User: The target is the YHS domain protein from bacteria.

Target sequence: MLTKRQFLIGTATALATAPLAAPALAAEPPVFSDRGAAIRGYDPVAYFTLGEPTEGSDAFTHDWNGVTWRFASDAHRAAFAADPVAYAPQFGGYCAWAVAEGYTASTIPEAWRIVDGKLYMNFSRRVQRRWERDIPGNIARGNANWPQVLA

Starting minibinder sequence: MSPYERYLTEMIAELKQFLRDTQADLRAILRKPKGARSARDKTEAKEERVFIRIFRSEIRQAKAERRRVRAQ

In silico complex, binder last:
Amino acid sequence: MLTKRQFLIGTATALATAPLAAPALAAEPPVFSDRGAAIRGYDPVAYFTLGEPTEGSDAFTHDWNGVTWRFASDAHRAAFAADPVAYAPQFGGYCAWAVAEGYTASTIPEAWRIVDGKLYMNFSRRVQRRWERDIPGNIARGNANWPQVLA
Amino acid sequence: MSPYERYLTEMIAELKQFLRDTQADLRAILRKPKGARSARDKTEAKEERVFIRIFRSEIRQAKAERRRVRAQ
Repeated sequence: MLTKRQFLIGTATALATAPLAAPALAAEPPVFSDRGAAIRGYDPVAYFTLGEPTEGSDAFTHDWNGVTWRFASDAHRAAFAADPVAYAPQFGGYCAWAVAEGYTASTIPEAWRIVDGKLYMNFSRRVQRRWERDIPGNIARGNANWPQVLA
Repeated sequence: MSPYERYLTEMIAELKQFLRDTQADLRAILRKPKGARSARDKTEAKEERVFIRIFRSEIRQAKAERRRVRAQ
């Protein structure tokens, strides 16, 4: 089952019409944020280096993809700044299972998993367990729905 | 009972528990004192309703599959 929303491809005049292709209604931002910080202010690099949810701080930040990212150290900030795609969560940090089902939803720092070097986050530990029952299938469905699910 | 039927029965039970817990989380938000609901509460309530819908659909599908297995 796929989302009812679809990302409409640009047409022959798309060179200068990107703003005209945007929906008139509010679309979901490409990165899940809370109070101005991506992924509730948690450090995306720390999931890879420390293996646990780690709060970032205002002392170490980097703006990327329309939002401020916070880090627990300057080393983590620098690593992210050098290669944001390597550390940013898949699906903009929205719930991986919701995206697989054709919806967007927030995530919590504790509901995370790294699969094949990519970070995935989920709405709750319950949703995380459901997503984990078919990780390859849910990733494939999520990839098929992303970023169209934002519209 | 076959191993597959047992698997479906256990999965249905787990999904029903997830549904109950999600419904309880939603009710907790909706019981907050008059005027005390934050924007975050409102967003979470909307999201809990989405997951309730999804869990119900999965329970329905699992039950239908178990009926097919039992009819064999």

All structures and outcomes here come from computational predictions of the interface, not from measurements.

Does the binder hold on as well after changing its phenylalanine 51 to glutamine?

Model: No, it is predicted to hold on far less well. Phe51, on the binder's second helix, nestles among target Cys95, Trp97, Ala98, Ala105, Phe123 and Val127. The variant cannot be placed reliably, probably because polar glutamine suits this hydrophobic patch poorly. The starting design stays the parent, the best so far.

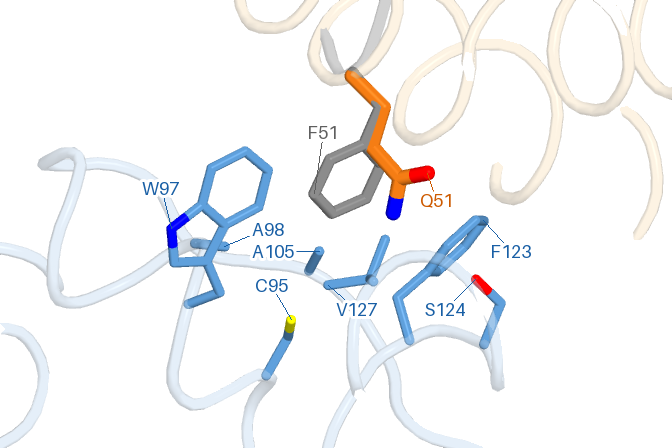
Phenylalanine 51 (gray) to glutamine (orange), overlaid on the parent's pose, with target residues including Trp97 and Phe123 in blue. Dashes in these pictures mark polar contacts in a single prediction; some don't hold up in repeat predictions, and the text doesn't count them.

User: Can you tell me whether phenylalanine 18 to isoleucine damages the interface?

Model: Yes, predicted binding suffers, so the parent stays. On the first helix, binder Phe18 lies against target Arg126 and Arg129. The smaller isoleucine reaches only Arg126, and binder Thr22 loses its hydrogen bond to that arginine.

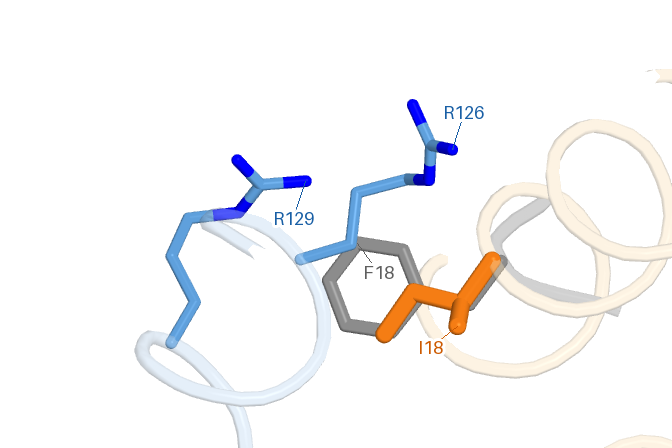
Phenylalanine 18 to isoleucine, beside target Arg126 and Arg129.

User: Does glutamate 58 to tyrosine reduce affinity?

Model: Yes, predicted affinity falls sharply. Binder Glu58 touches target Trp97 and pairs with Arg130, though it sits near the like-charged Glu101. Tyrosine gives no dependable pose, perhaps because of its bulk, and is dropped.

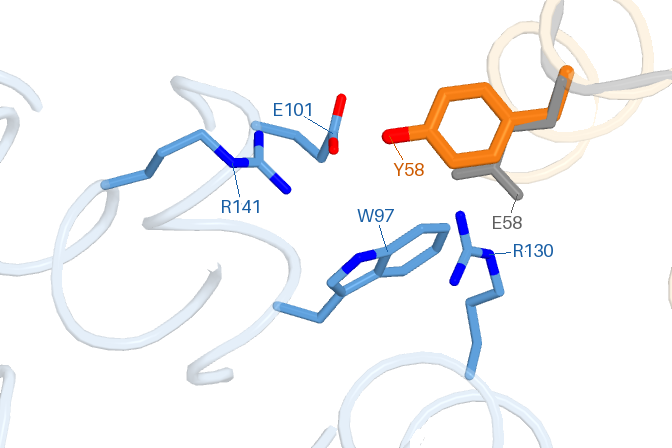
Glutamate 58 to tyrosine on the parent's pose, near target Trp97, Glu101 and Arg130.

User: Does the binder hold on as well with glutamate 14 to arginine, phenylalanine 18 to valine and arginine 40 to lysine?

Model: No, modelled binding is far weaker, with no reliable placement, and the parent stands. Binder Glu14's salt bridge to target Arg133 could turn into repulsion, and valine offers less surface than Phe18, but the replacements' effects cannot be separated.

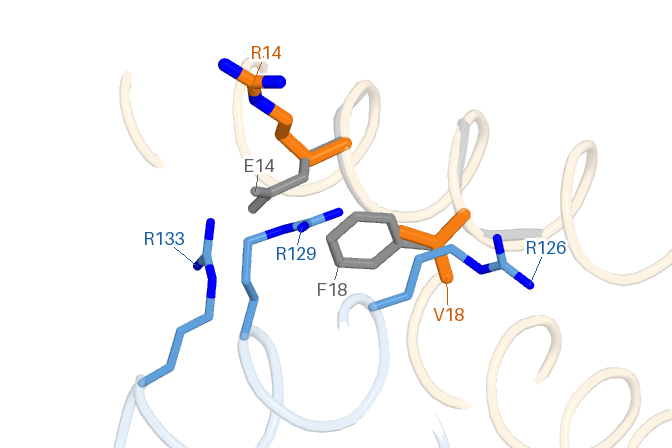
Phenylalanine 18 to valine and glutamate 14 to arginine on the parent's pose, near target Arg126, Arg129 and Arg133.

User: Do phenylalanine 18 to histidine, isoleucine 54 to arginine and phenylalanine 55 to tyrosine together damage the interface?

Model: Yes, predicted binding suffers greatly, and none is kept. Binder Ile54 and Phe55 both rest on target Trp97, while Phe18 covers arginine side chains. Making all three more polar may explain why the variant's placement is uncertain.

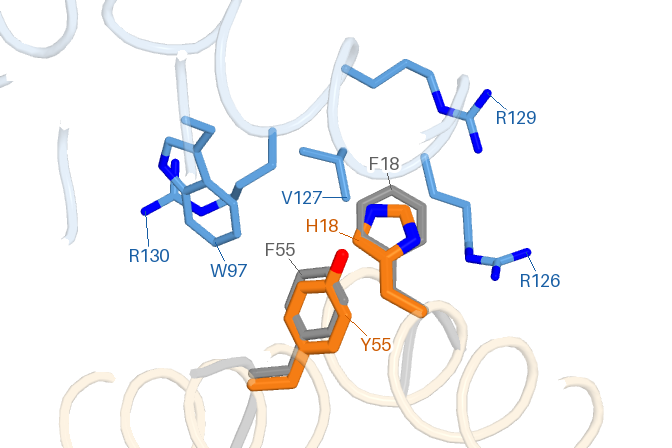
Phenylalanine 18 to histidine and phenylalanine 55 to tyrosine on the parent's pose, near target Trp97 and Arg126.

User: Does combining glutamate 14 to aspartate, arginine 40 to aspartate and glutamate 58 to asparagine reduce affinity?

Model: Yes, computed affinity decreases, so the parent stays. Binder Asp14 still pairs with target Arg133, but binder positions 40 and 58 lose their salt bridges to target Asp34 and Arg130. This trial cannot apportion the blame.

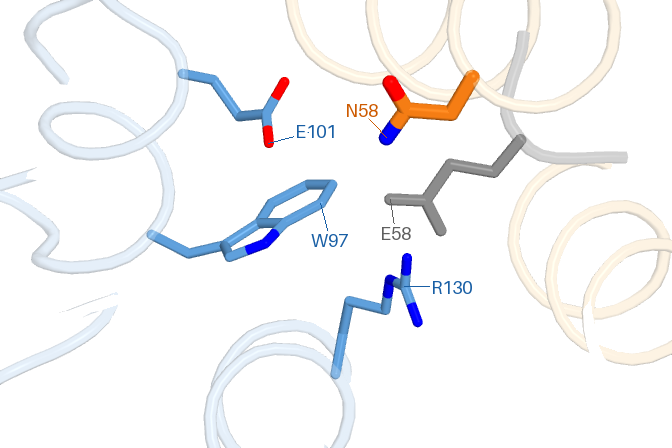
Glutamate 58 to asparagine, beside target Trp97, Glu101 and Arg130.

User: Does the isoleucine 54 to valine variant hold on as well?

Model: No, its predicted hold is far weaker, without a trustworthy pose. Binder Ile54 fits against target Trp97, Glu101 and Tyr103. Valine is just one carbon smaller, suggesting that a close fit matters. Isoleucine stays.

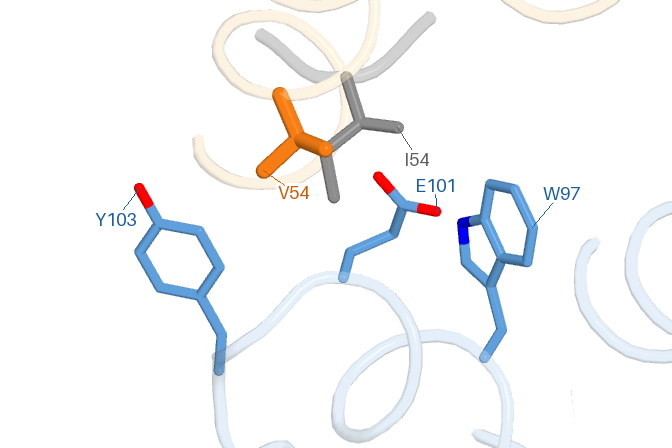
Isoleucine 54 to valine, beside target Trp97, Glu101 and Tyr103.

User: Does glutamate 58 to asparagine alone damage the interface?

Model: No, predicted binding benefits, and this becomes the parent. Binder Asn58 only grazes target Trp97, Glu101 and Arg130, while binder Leu15 now meets Arg130. A small, neutral side chain may relieve repulsion from Glu101 without tyrosine's bulk. The earlier combination's loss therefore probably involves position 14, position 40 or both.

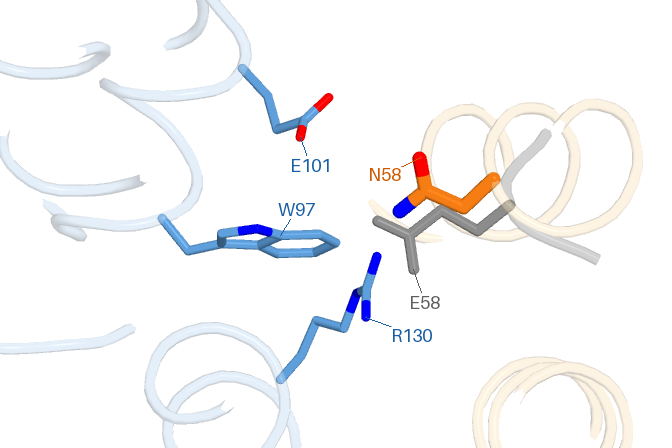
Glutamate 58 to asparagine, with target Trp97, Glu101 and Arg130.

User: Does leucine 15 to tryptophan reduce affinity?

Model: Yes, expected affinity drops steeply, so leucine stays. Binder Leu15 leans on target Arg130. The large double ring may not fit there, though no reliable pose is available to show a clash.

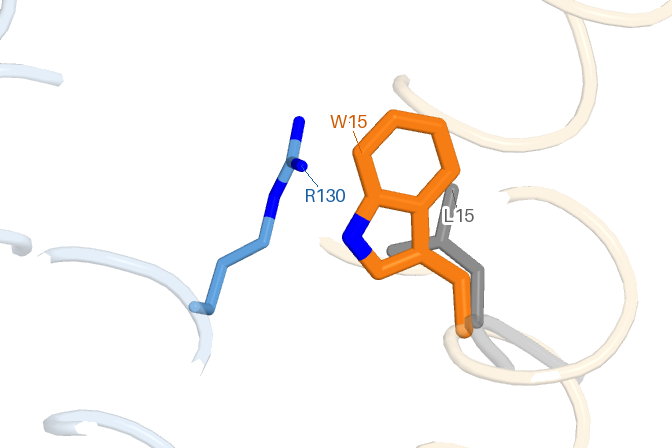
Leucine 15 to tryptophan on the parent's pose, near target Arg130.

User: Does the binder hold on as well with arginine 40 to glutamine, glutamate 47 to arginine and phenylalanine 51 to leucine?

Model: No, its modelled grip is far weaker and its position uncertain, so the set is dropped. Binder Glu47 hydrogen-bonds to target Ser106, and binder Phe51 fills the hydrophobic patch. Disturbing either could contribute.

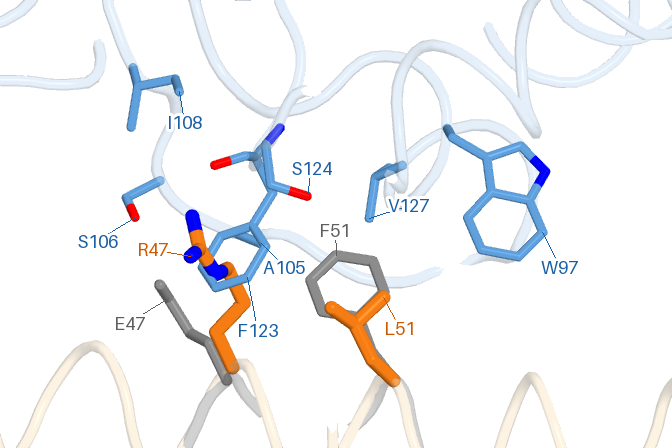
Phenylalanine 51 to leucine and glutamate 47 to arginine on the parent's pose, near target Trp97, Ser106 and Phe123.

User: Would glutamate 47 to tyrosine damage the interface?

Model: Yes, binding is expected to suffer, and glutamate stays. Tyrosine touches target Thr104, Ala105, Ser106 and Phe123 but loses the hydrogen bonds to Ser106's backbone and side chain. New contacts elsewhere apparently cannot compensate.

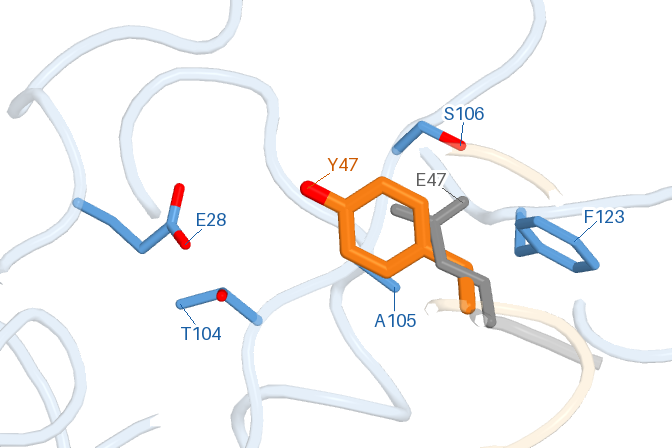
Glutamate 47 to tyrosine, beside target Thr104, Ser106 and Phe123.

User: Does asparagine 58 to leucine reduce affinity?

Model: Yes, predicted affinity falls greatly, leaving no convincing pose, so asparagine stays. Binder Asn58 only brushes the target. Like tyrosine, a larger, more hydrophobic leucine may be unsuitable beside the target's charged Glu101 and Arg130.

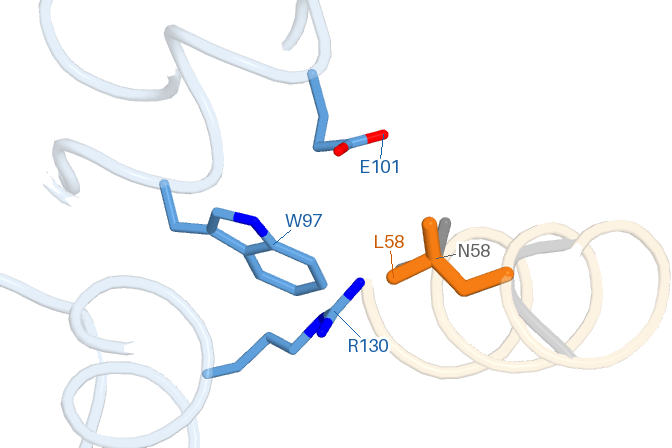
Asparagine 58 to leucine on the parent's pose, near target Trp97, Glu101 and Arg130.

User: Does the methionine 11 to aspartate variant hold on as well?

Model: Yes, and it is predicted to hold far better, becoming the parent. On the first helix, binder Met11 hardly reaches target Arg130, whereas aspartate forms salt bridges with both Arg130 and Arg133. Binder Glu14 also gains a bridge to Arg130, and binder Arg53 meets target Tyr103. Negative charge seems to complement these arginines.

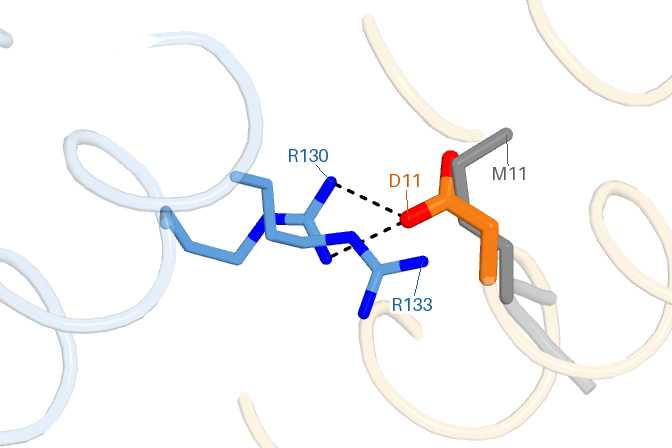
Methionine 11 to aspartate, beside target Arg130 and Arg133.

User: Can you tell me whether aspartate 11 to glutamine damages the interface?

Model: Yes, modelled binding suffers. Neutral glutamine trades the salt bridges for a hydrogen bond to target Arg130, supporting the idea that charge matters here. Aspartate stays.

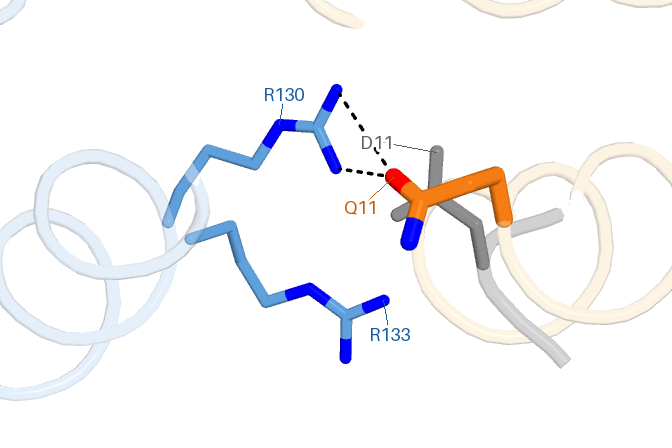
Aspartate 11 to glutamine, beside target Arg130 and Arg133.

User: Does aspartate 25 to glutamate reduce affinity?

Model: Yes, computed affinity decreases, and the parent stands. Either acid pairs with target Arg126, so that contact does not explain it. Some packing against target Arg133 and Phe123 disappears elsewhere, which might contribute.

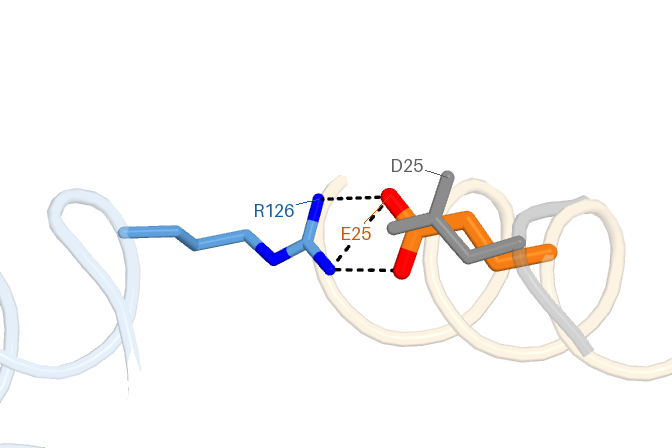
Aspartate 25 to glutamate, beside target Arg126.

User: Does the binder hold on as well after changing its arginine 40 to histidine?

Model: Yes, about as well in the prediction, and the parent is retained. Binder Arg40 pairs with target Asp34 but lies near the target's own Arg35 and Arg40. Histidine makes no lasting contact, so losing attraction and repulsion together may balance out.

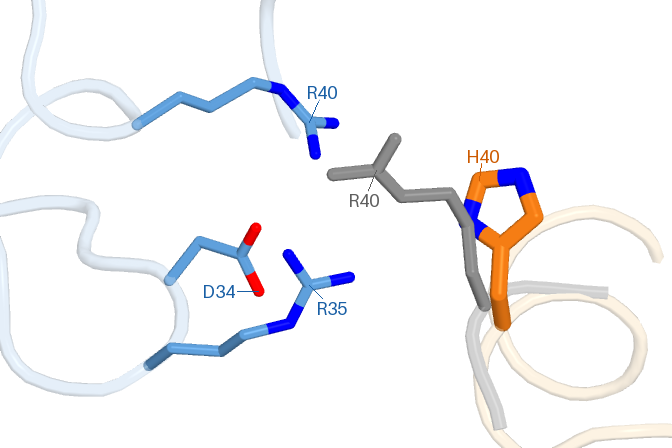
Binder arginine 40 to histidine, near target Asp34, Arg35 and Arg40.

User: Do glutamate 44 to leucine, glutamate 47 to aspartate and serine 57 to arginine together damage the interface?

Model: No, predicted binding benefits, and all three enter the parent. Along the binder's second helix, Leu44 rests on target Phe123, which glutamate only skimmed. Binder Asp47 preserves the hydrogen bonds to target Ser106. Where serine had no stable contact, binder Arg57 forms a salt bridge with target Glu101 and hydrogen-bonds to its backbone. Other contacts shift too, with binder Lys46 now bonding to target Thr104. No single replacement can take the credit.

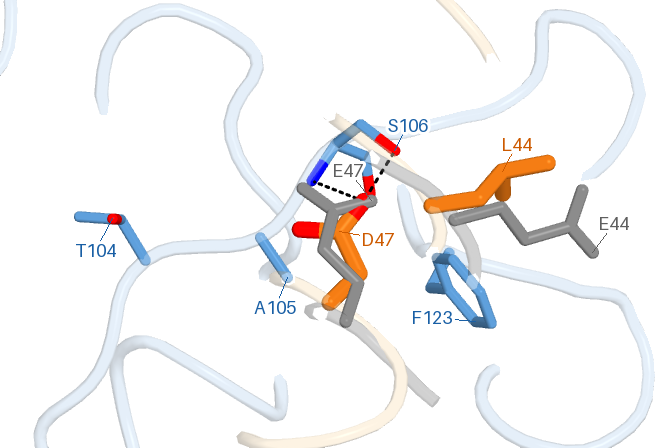
Glutamate 47 to aspartate and glutamate 44 to leucine, beside target Thr104, Ser106 and Phe123.

User: Does leucine 15 to tyrosine reduce affinity?

Model: No, predicted affinity is about steady, and leucine stays. Tyrosine still lies against target Arg130, adding a hydrogen bond to it and contact with Trp97. Binder Lys46 loses its bond to target Thr104's side chain, possibly offsetting this. Unlike tryptophan, a single ring appears to fit.

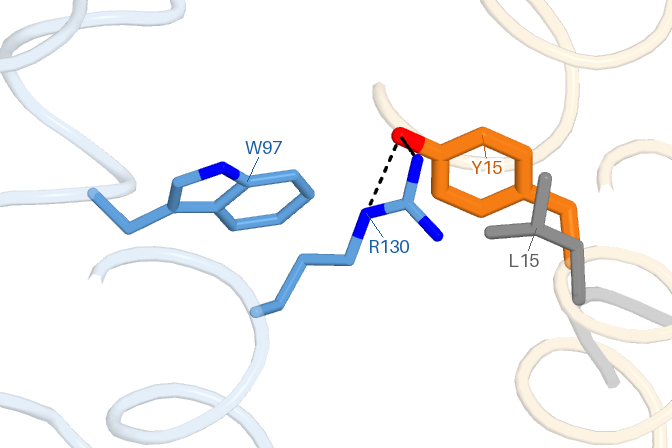
Leucine 15 to tyrosine, beside target Trp97 and Arg130.

User: Does the binder hold on as well with phenylalanine 18 to glutamate, aspartate 47 to alanine and valine 50 to glutamine?

Model: No, it is predicted to hold less well, so the parent stays. Binder Glu18 gains a salt bridge to target Arg130 as binder Glu14 loses its own, and Gln50 still touches target Tyr103. The hydrogen bonds to target Ser106 and Thr104 vanish, a plausible cause that this trial does not isolate.

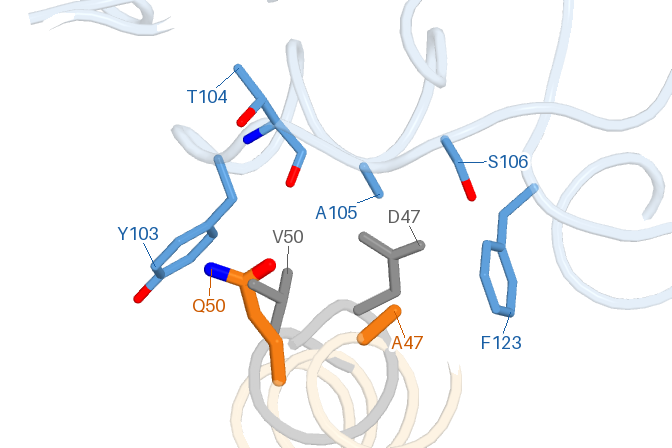
Aspartate 47 to alanine and valine 50 to glutamine, beside target Tyr103, Ser106 and Phe123.

User: Which design is best overall, and what does this target want?

Model: The current parent is best, with far better predicted binding than the start. It carries Asp11, Leu44, Asp47, Arg57 and Asn58: MSPYERYLTEDIAELKQFLRDTQADLRAILRKPKGARSARDKTLAKDERVFIRIFRRNIRQAKAERRRVRAQ

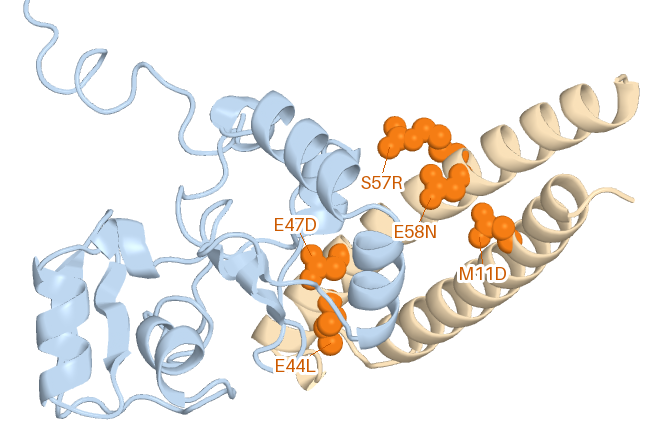
The whole final complex, with the target pale blue, the binder pale orange and side chains differing from the start as orange spheres.

On the binder's second helix, the predictions favor a hydrophobic center of Phe51 and Ile54, accompanied by Phe55, against target Trp97 and its neighbors. They also favor an acid at binder position 47 to hydrogen-bond with target Ser106, and a small, neutral, polar residue at 58. Binder Leu44 and Arg57, facing target Phe123 and Glu101, are supported only as a set with Asp47.

On the first helix, they favor aspartate at 11, alongside Glu14, facing target Arg130 and Arg133, with binder Phe18's ring against target Arg126. They argue against making binder position 51 polar, shortening 54, putting tryptophan at 15 or leucine or tyrosine at 58, neutralizing 11, or giving up the hydrogen bonds at 47.